Designing an antibody Fv against a gamma-butyrobetaine hydroxylase-like domain

How do you grip a surface that is oily in one place and charged right next door? Our target, a gamma-butyrobetaine hydroxylase-like N-terminal domain-containing protein from Pseudomonadota, poses that problem. Across its strands and loops, aspartates and lysines lie close to isoleucine, proline and aromatic rings. A binder has to cover the nonpolar groups without leaving the polar ones stranded, away from water and with no partner.

Here is the target: MPYPTDITLKKASRRLLISFDDGQTFDYSCEFLRVYSQSAEVTGHAPGQEKLQLDKQDVGIEAISPVGNYAIRLHFDDGHDSGLYTWERLYELGQNYQACWVDYLRRVMRAGHSHPDLTRLKKEAGK

And here is the starting Fv: VH: EVQLQESGPSLVKPSQTLSLTCSVTGDDITLGIWSWIRKFPGNKLEYMGYIDFGGSTKYHPSLKSRISITRDTSKNQYYLQLNSVTTEDTATYYCARGLLKYWGQGTSVTVSS VL: DIVLTQSPATLSVTPGDSVSLSCRASQSISYYLHWYQQKSHESPRLLIKYATTRVSGIPSRFSGSGSGTDFTLSINSVETEDFGMYFCQQSYSRLSTFGGGTKLEIK

The two are predicted to dock like this:
């Protein structure tokens, strides 16, 4: 089980950097972490009840609270602080970062909404 | 940038308790693993132990009966206590963070009557 | 307990020479081996992490190799600023250990 050796919050750029004891370093946008929160607000109360999170491009993390030796709680500046991020979850999100981001953008598009990254991806694919 | 600074006495008498403070700036001590390392005369390094994210500690087996590492998150400081010191505990003591990329300047401690 | 044995204990060279410093672990530690430099009156400085990864800001003349039990720090064309102590450290166990050090000194 991966264990973090360093956690750095970059508030100005809205990034969270986590280095793990296997030598991997992951760089997460605050938006990514916000839209992939495992709280009931985001995941719902049962499989298939996931709630699409929109308009989180400007969300930052204002505080981080340790939870035992196994997790952190992220306190977002939009008031969301109910999601728990275990080291295992963070490692999984880091390993699958781009695939998760593409999946999120697909869900945004399917719901009839726009996102700056969707516009960029469509432009790149059209070339 | 993360900065660490050791402070405490430079001279301790045998059988007394050595107490050191590491003051941390540029980072929240609850978001890292914080270590104490010492360098003996003769340039040998010993990893003494650490305190982690949740405040749990682990110590070098040879020191386990005498060592305590604690923290005060409101002061952003962590501490070393080493009980029942002898002249063999004479060393330069360092605090360090994470994969030991960030080190304090070190504080020289002599155990002598 | 994981013992790291460094050799040689002392290495005397002239600036411009290329050198290799050895660290051997008492058991396999995969790639969880790190190299430090310590000059007189300074704190240790991390050079190489995870056997081969040079830390940002470290000159390219430093390189690391090895895995398992045998690890090497190489310095290509030693400069006068490189003299001092070199230590290896394992992080395979969370309760880490250091090697005994190699002193790199001017001939």
């Amino acid at each position: 089980m991966p264990y973090p050796t360093d956690i750095t919050l970059k508030k100005a750029s809205r990034r969270l950097l986590i280095s793990f004891d296997d030598g991997q370093t992951f760089d997460y946008s605050c938006e990514f972490l916000r839209v992939y929160s495992q709280s009931a607000e985001v995941t719902g109360h049962a499989p298939g009840q996931e709630k699409l999170q929109l308009d989180k491009q400007d969300v930052g993390i204002e505080a981080i609270s340790p939870v035992g030796n196994y997790a952190i709680r992220l306190h977002f500046d939009d008031g969301h602080d109910s999601g728990l991020y275990t080291w295992e979850r963070l490692y999984e999100l880091g390993q699958n970062y781009q695939a998760c981001w593409v999946d999120y953008l697909r869900r945004v598009m399917r719901a009839g909404h726009s996102h700056p990254d969707l516009t960029r991806l469509k432009k790149e694919a059209g070339k | 940038e993360v900065q660490l600074q050791e402070s405490g006495p430079s001279l301790v008498k045998p059988s007394q308790t050595l107490s050191l403070t590491c003051s941390v700036t540029g980072d929240d001590i609850t978001l890292g693993i914080w270590s104490w390392i010492r360098k003996f005369p003769g340039n040998k390094l010993e990893y003494m132990g650490y305190i982690d994210f949740g405040g749990s500690t682990k110590y070098h087996p040879s020191l386990k009966s005498r060592i305590s590492i604690t923290r005060d998150t409101s002061k952003n400081q962590y501490y070393l206590q080493l009980n029942s010191v002898t002249t063999e505990d004479t060393a330069t003591y360092y605090c360090a963070r994470g994969l030991l990329k960030y080190w304090g300047q070190g504080t020289s401690v002599t155990v002598s009557s | 307990d994981i013992v790291l044995t460094q050799s040689p204990a002392t290495l005397s060279v002239t600036p411009g020479d290329s050198v290799s410093l050895s660290c051997r672990a008492s058991q396999s530690i995969s790639y969880y081996l790190h190299w430090y430099q310590q000059k007189s009156h300074e704190s240790p400085r991390l050079l190489i992490k995870y056997a081969t990864t040079r830390v940002s800001g470290i000159p390219s003349r430093f390189s690391g190799s090895g895995s398992g039990t045998d690890f090497t720090l190489s310095i290509n064309s030693v400069e006068t600023e490189d003299f001092g102590m070199y230590f290896c450290q394992q992080s395979y166990s969370r309760l880490s250990t250091f090697g005994g050090g190699t002193k790199l000194e001017i001939k």

All the structures and binding effects we discuss are computed, and none is measured. HC and LC mark residues of the antibody's heavy and light chains, numbered sequentially along each chain, and any residue without those labels belongs to the target.

At the start, HC Thr30 and HC Leu31 rest against Pro66 and Ile64. HC Asp52 hydrogen-bonds to Tyr3, which is also flanked by HC Ile33, HC Phe53 and LC Arg94. Asp6 forms a salt bridge with HC Arg97 but has the like charge of HC Asp27 nearby. Light-chain tyrosines cover the region from Asp21 to Gly23. Each design is made from the best so far, which we call the reference, and is compared with it.

Design 1. With proline in place of HC Gly54, in CDR-H2, predicted affinity decreases sharply. The glycine only grazes Gly68 and Asn69, yet with proline the complex can no longer be modelled reliably. Proline restricts the backbone and removes its amide hydrogen, so it may force a shape that this loop cannot use. The starting Fv remains the reference.

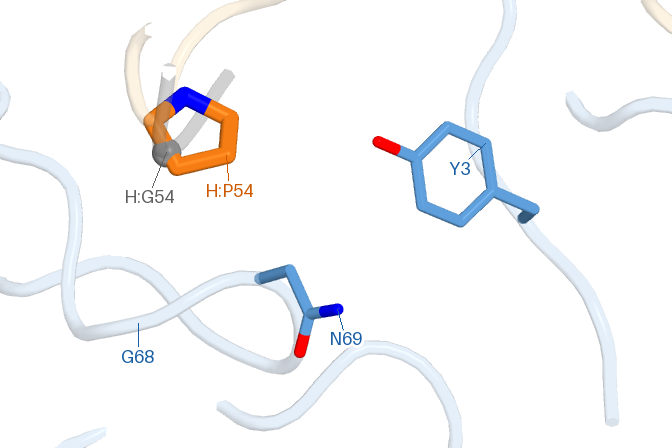
Proline in place of HC Gly54, with the old residue in gray, the new one in orange, and the target's Tyr3, Gly68 and Asn69 in blue. Throughout, dashed lines are the polar contacts of just the one model drawn; the discussion ignores those that don't recur across predictions.

Design 2. Tyrosine in place of HC Thr30, in CDR-H1, together with glutamate in place of LC Ser93, in CDR-L3, is predicted to boost binding. Where the threonine meets Pro66, the tyrosine lies against Thr8. Its neighbors gain contacts too: HC Asp28 makes a salt bridge with Lys10, and HC Ile29 hydrogen-bonds to Leu9, backbone to backbone. That suggests CDR-H1 is settling along the target strand. LC position 93 has no lasting contact either way, but we cannot divide the credit between mutations made together. Both go into the new reference.

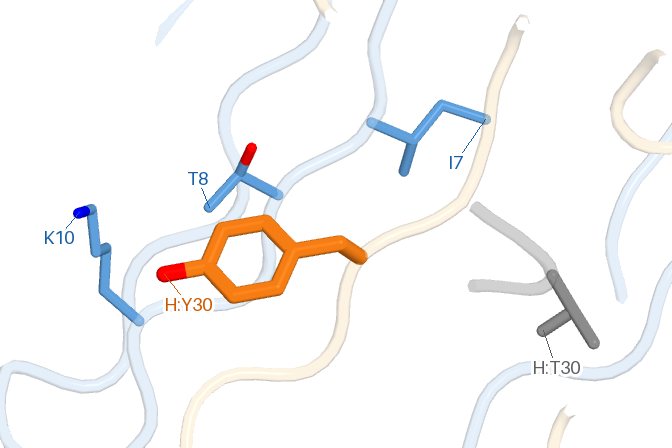
Tyrosine in place of HC Thr30 near Ile7, Thr8 and Lys10, with the old binder laid onto the new pose.

Design 3. Next come serine in place of HC Gly98, in CDR-H3, and aspartate in place of LC Tyr50, in CDR-L2. Computed binding goes down steeply, and no trustworthy pose emerges. In the reference, the glycine brushes Thr5 and Asp6, while the tyrosine covers Asp22 and Gly23. Swapping that ring for a carboxylate could invite repulsion from Asp21 and Asp22, and the serine could crowd the strand. Either or both may be responsible, and we keep neither.

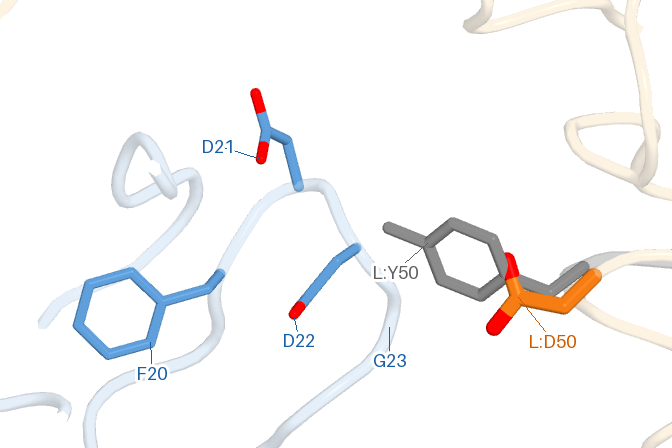
Aspartate in place of LC Tyr50 beside Phe20, Asp21, Asp22 and Gly23, with the variant laid onto the earlier design's pose.

Design 4. Tyrosine in place of HC Gly54 comes out ahead in the prediction. Glycine offers almost nothing to this surface, whereas tyrosine spreads over Pro66, Gly68 and Asn69 and hydrogen-bonds to Trp87 and the backbone of Ala71. A broad ring with a polar tip seems well matched to a patch that offers both surface to cover and polar groups to satisfy. Evidently there is room here, so proline's trouble is unlikely to be size. This becomes the reference.

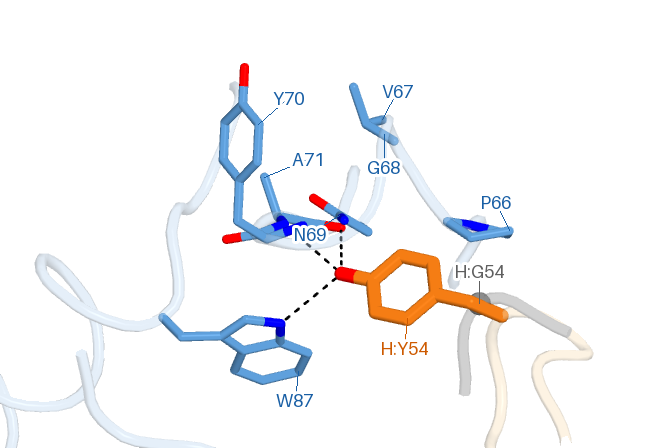
Tyrosine in place of HC Gly54, shown with Pro66 through Ala71 and Trp87.

Design 5. Asparagine in place of HC Asp52, in CDR-H2, is predicted to diminish binding greatly. The aspartate hydrogen-bonds to Tyr3, and with asparagine the Fv finds no dependable placement on the target. The side chains are nearly the same size, so the charge may be what matters, since a carboxylate is a stronger hydrogen-bond acceptor than an amide. The aspartate stays.

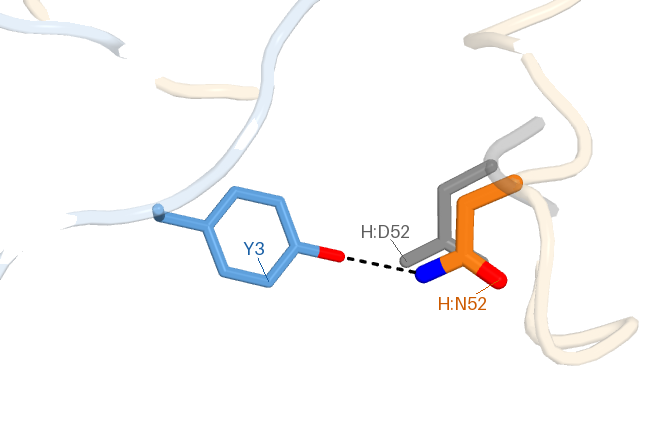
Asparagine in place of HC Asp52, shown with Tyr3.

Design 6. When we put isoleucine in place of HC Leu31, in CDR-H1, predicted affinity increases. Both residues nestle against Ile7 and Ile64, and both pair their backbone with that of Ile7. The differences appear nearby, where HC Asp28 gains a hydrogen bond to the Lys11 backbone and HC Phe53 reaches Ile64. Isoleucine branches close to the main chain and favors extended conformations, so it may steady the loop along the strand. We carry it into the reference.

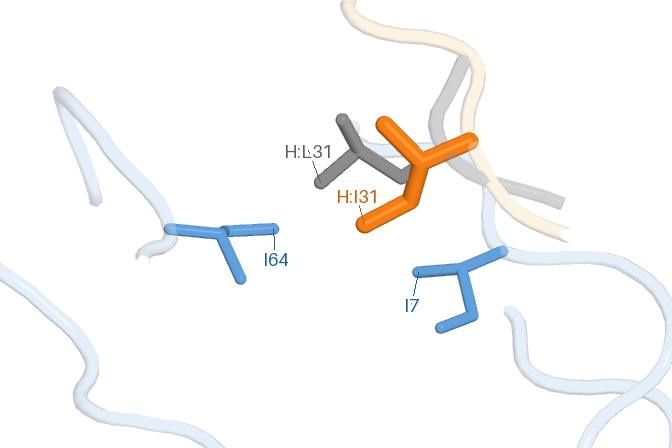
Isoleucine in place of HC Leu31, next to Ile7 and Ile64.

Design 7. With methionine in place of HC Arg97, in CDR-H3, the design comes out far behind in the prediction. The salt bridge to Asp6 disappears, and methionine finds no stable partner. The whole pose moves, costing HC Asp28 its bond to Lys11, HC Tyr30 its contact with Thr8, and HC Ile33 its backbone bond to Thr5. The charge pair probably helps position the entire strand, so the reference keeps its arginine.

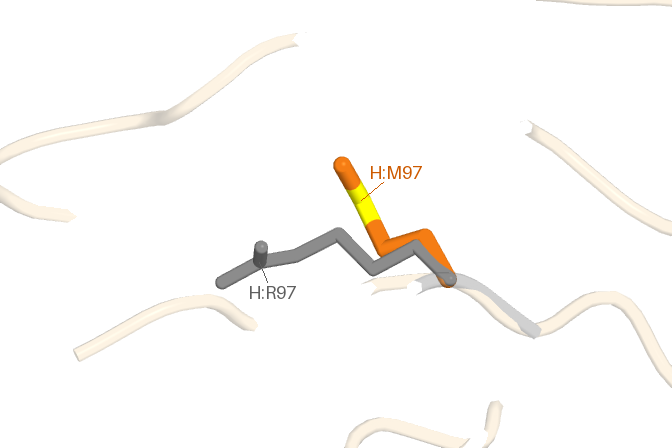
Methionine in place of HC Arg97, with the old binder laid onto the new pose and no target residue close enough to draw.

Design 8. Now take glutamate in place of HC Asp28, in CDR-H1. Computed binding goes down. Aspartate touches Leu9 and Lys10 and bonds to the Lys11 backbone, while glutamate retains only the Lys10 contact. The charge is the same, so the extra methylene presumably spoils a close fit. We stay with aspartate.

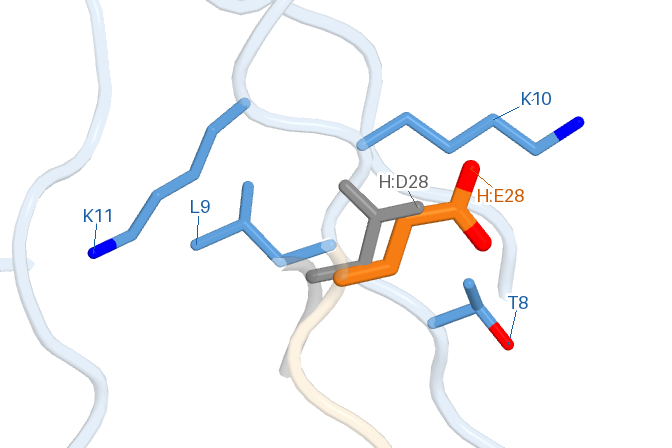
Glutamate in place of HC Asp28, alongside Thr8, Leu9, Lys10 and Lys11.

Design 9. Here glutamate in place of HC Asp28 is joined by glutamate in place of HC Lys58, in CDR-H2, and predicted affinity decreases markedly. HC Glu28 touches Thr8 and Lys10, giving up Leu9 and the Lys11 bond. The loss exceeds that in design 8, which suggests that the charge reversal at HC position 58 adds a cost. The contacts do not explain it, because neither residue there engages the target consistently. The reference stands.

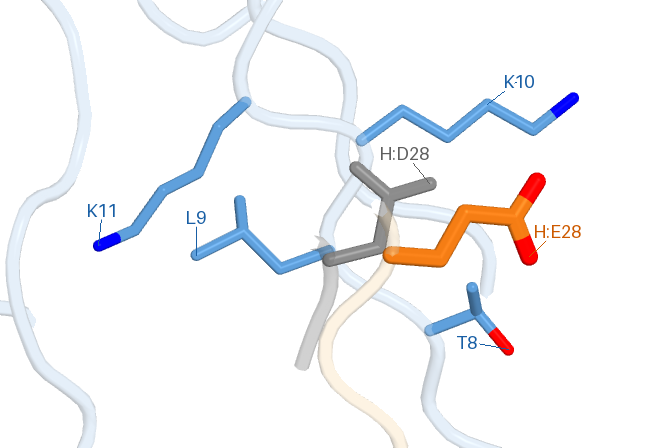
Glutamate in place of HC Asp28 in design 9, with Thr8 through Lys11.

Design 10. Pairing glutamate in place of HC Asp28 with asparagine in place of HC Leu99, in CDR-H3, is predicted to diminish binding. Again the glutamate sits by Thr8 and Lys10, without the aspartate's hold on Leu9 and Lys11. Meanwhile, the leucine's close contact with Thr5 dwindles to a glancing one with asparagine. Both positions fit less snugly, and neither mutation is carried forward.

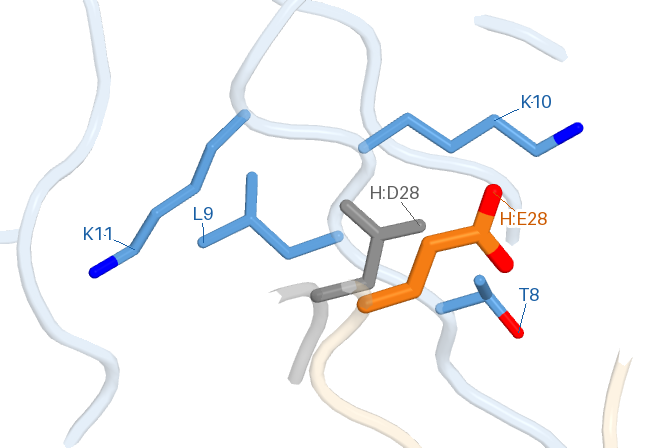
Glutamate in place of HC Asp28 in design 10, near Thr8, Leu9, Lys10 and Lys11.

Design 11. What about asparagine in place of HC Leu99 on its own? Computed binding goes down a long way. Asparagine only skims Thr5 and Asp6, and farther along the strand HC Asp28 loses its bond to Lys11 while HC Ile29 lets go of Leu9. Leucine's nonpolar bulk against Thr5 may therefore support the wider interface, and we retain it. This mutation does worse alone than in design 10, for reasons the contacts leave unclear, so we should not assume that effects add up.

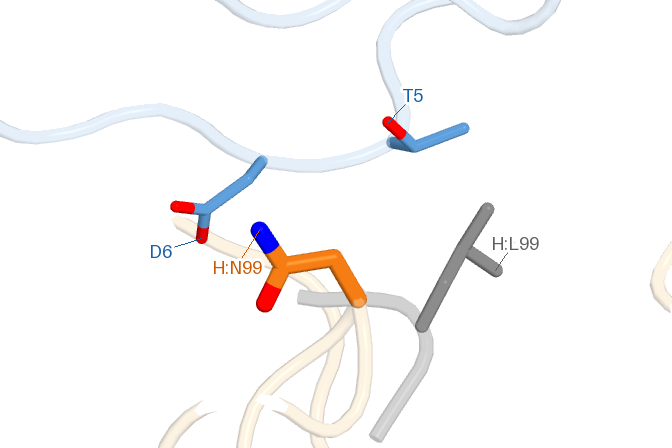
Asparagine in place of HC Leu99, beside Thr5 and Asp6.

Design 12. Asparagine in place of HC Asp52, combined with alanine in place of HC Tyr54, comes out well behind in the prediction. This time the asparagine does hydrogen-bond to Tyr3, and to Asn69 as well. Alanine, however, keeps only the Asn69 contact from the tyrosine's broad footprint. HC Phe53 trades Ile64 and Ser65 for Tyr3, Pro4 and Trp87, and HC Asp28 loses its Lys11 bond. We cannot apportion the loss, but a bond to Tyr3 is not enough to prevent it. The reference is unchanged.

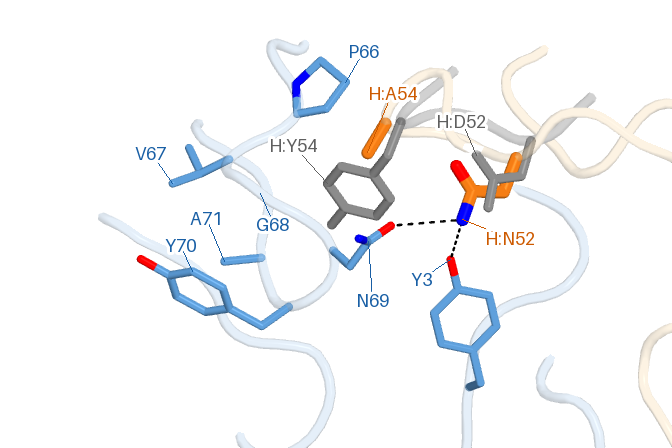
Alanine in place of HC Tyr54 and asparagine in place of HC Asp52, with Tyr3 and Pro66 through Ala71.

Design 13. With serine in place of HC Asp52, predicted affinity decreases by a wide margin. The hydrogen bond to Tyr3 is gone, and serine makes no sustained contact. HC Phe53 leaves Ile64 and Ser65 for Trp87, which HC Tyr54 no longer lies against. Taken with the asparagine results, this suggests that the carboxylate helps arrange the neighboring rings. Aspartate remains in the reference.

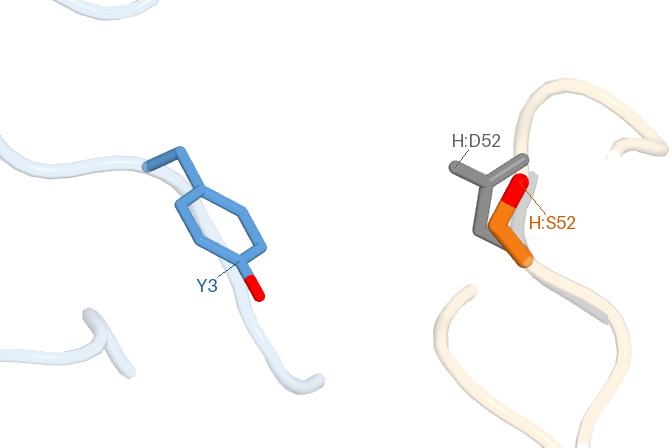
Serine in place of HC Asp52, shown with Tyr3.

Design 14. Leucine in place of HC Tyr54 comes out behind in the prediction. It still meets Gly68 and Asn69, but it misses Pro66 and Trp87, and its side chain cannot reproduce the hydrogen bonds to Ala71 and Trp87. HC Asp52 also releases Tyr3, while HC Phe53 moves from Ile64 and Ser65 to Tyr3 and Trp87. Nonpolar bulk alone appears to be a poor substitute for tyrosine's reach and hydroxyl, so we keep the tyrosine.

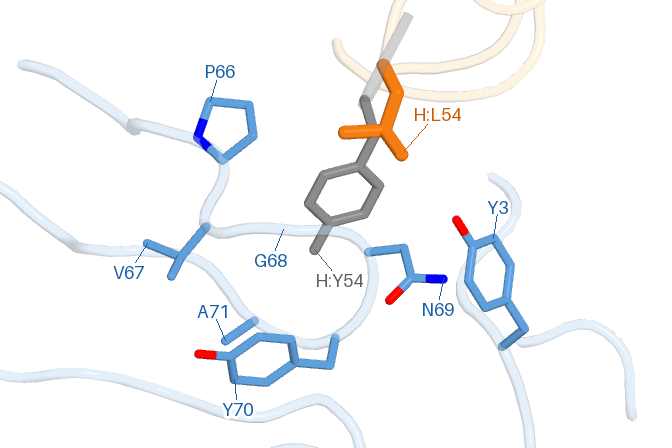
Leucine in place of HC Tyr54, shown with Tyr3 and the segment from Pro66 to Ala71.

Design 15. For glutamate in place of HC Asp28 plus glycine in place of HC Ser56, in CDR-H2, computed binding goes down. Here the glutamate preserves both the Lys10 contact and the Lys11 bond, though it still misses Leu9. HC position 56 stays out of regular contact, and HC Phe53 loses Ile64. The glycine's share is unknown, but every glutamate design lacks that Leu9 contact, which points to fit rather than just one hydrogen bond. Neither mutation is kept.

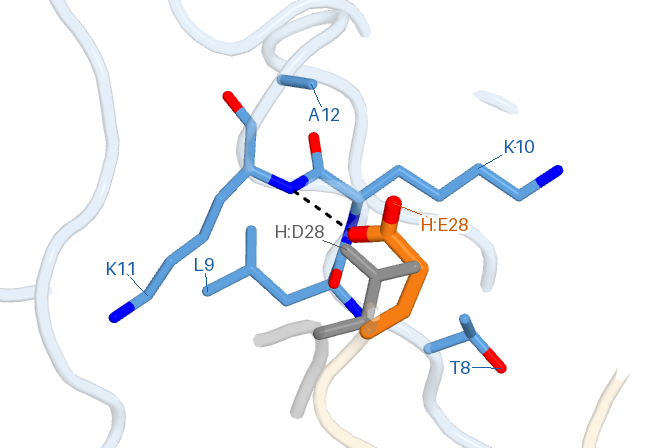
Glutamate in place of HC Asp28 in design 15, along Thr8 through Ala12.

Design 16. Asparagine in place of HC Asp52, with glutamate in place of HC Lys101, in CDR-H3, is predicted to diminish binding severely. In the reference, the aspartate bonds to Tyr3 and the lysine has no settled target partner. The variant yields no credible pose, just as with the asparagine alone. Adding negative charge elsewhere brings no rescue, and we learn little about HC position 101 itself. The reference holds.

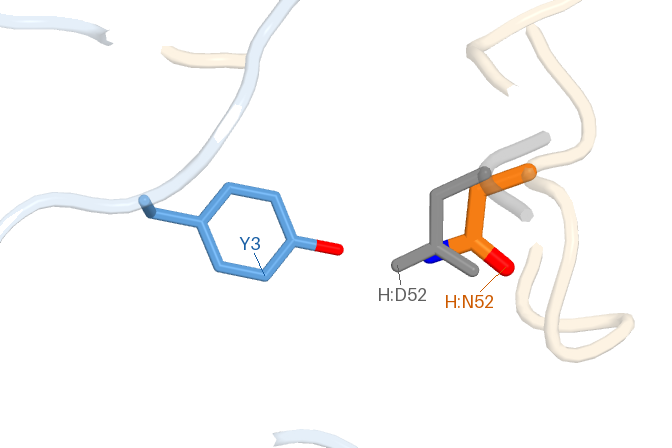
Asparagine in place of HC Asp52 in design 16, with Tyr3.

Design 17. With methionine in place of LC Arg94, in CDR-L3, predicted affinity decreases. Arginine lies against Tyr3, whereas methionine hardly reaches it. A flat, positively charged guanidinium group can associate favorably with an aromatic ring, which may be why a flexible, neutral chain does less well. The arginine is retained.

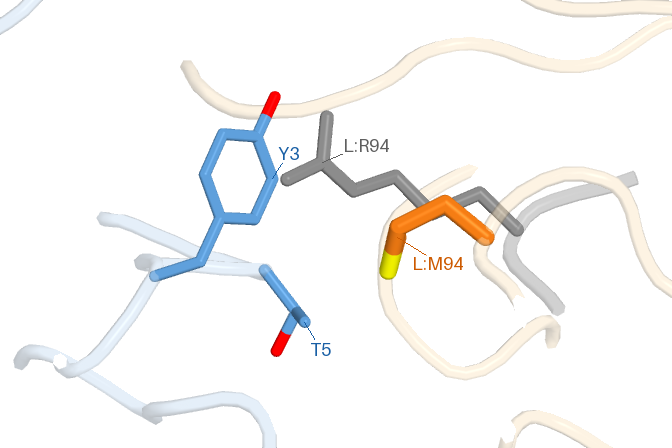
Methionine in place of LC Arg94, near Tyr3 and Thr5.

The best design overall is therefore design 6, carrying HC Tyr30, HC Ile31, HC Tyr54 and LC Glu93. It comes out far ahead of the starting Fv in the prediction, although confidence in its modelled interface is only moderate.

Here is its sequence: VH: EVQLQESGPSLVKPSQTLSLTCSVTGDDIYIGIWSWIRKFPGNKLEYMGYIDFYGSTKYHPSLKSRISITRDTSKNQYYLQLNSVTTEDTATYYCARGLLKYWGQGTSVTVSS VL: DIVLTQSPATLSVTPGDSVSLSCRASQSISYYLHWYQQKSHESPRLLIKYATTRVSGIPSRFSGSGSGTDFTLSINSVETEDFGMYFCQQSYERLSTFGGGTKLEIK

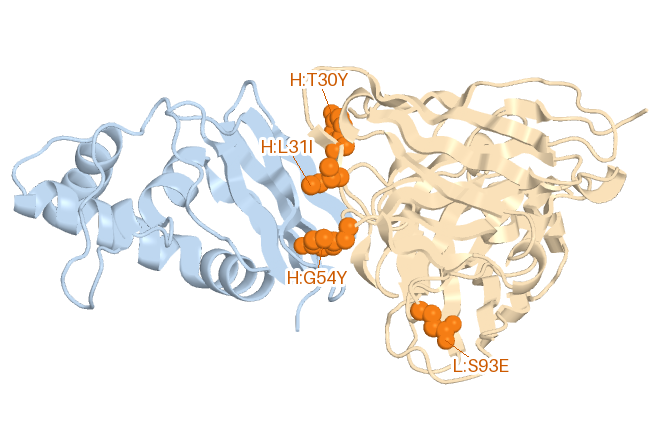
The whole final complex, with the target in pale blue, the binder in pale orange, and side chains that differ from the start as orange spheres.

So what does this target want? The predictions favor a CDR-H1 that runs along the strand from Thr5 to Leu9, pairing backbones through HC Ile29, HC Ile31 and HC Ile33. They prefer a branched isoleucine at HC position 31 against Ile7 and Ile64, and a short aspartate at HC position 28 by Leu9 to Lys11. HC Tyr30 over Thr8 fits this arrangement, though it is never tested apart from LC Glu93.

In CDR-H2, they favor a carboxylate at HC position 52 for Tyr3, and a tyrosine at HC position 54 to cover Pro66, Gly68 and Asn69 while bonding to Ala71 and Trp87. Between them, HC Phe53 covers the patch around Ile64. Elsewhere, they favor the positive charge of HC Arg97 opposite Asp6, nonpolar HC Leu99 against Thr5, and LC Arg94 on Tyr3.

They argue against neutralizing HC Asp52 or HC Arg97, lengthening HC Asp28, making HC position 99 polar, or choosing proline or leucine at HC position 54. With less certainty, they also discourage acidic residues at HC position 58 and at LC position 50, where tyrosine covers Asp22 and Gly23. On this mixed surface, the predictions reward side chains that match their partners in reach as well as in chemistry.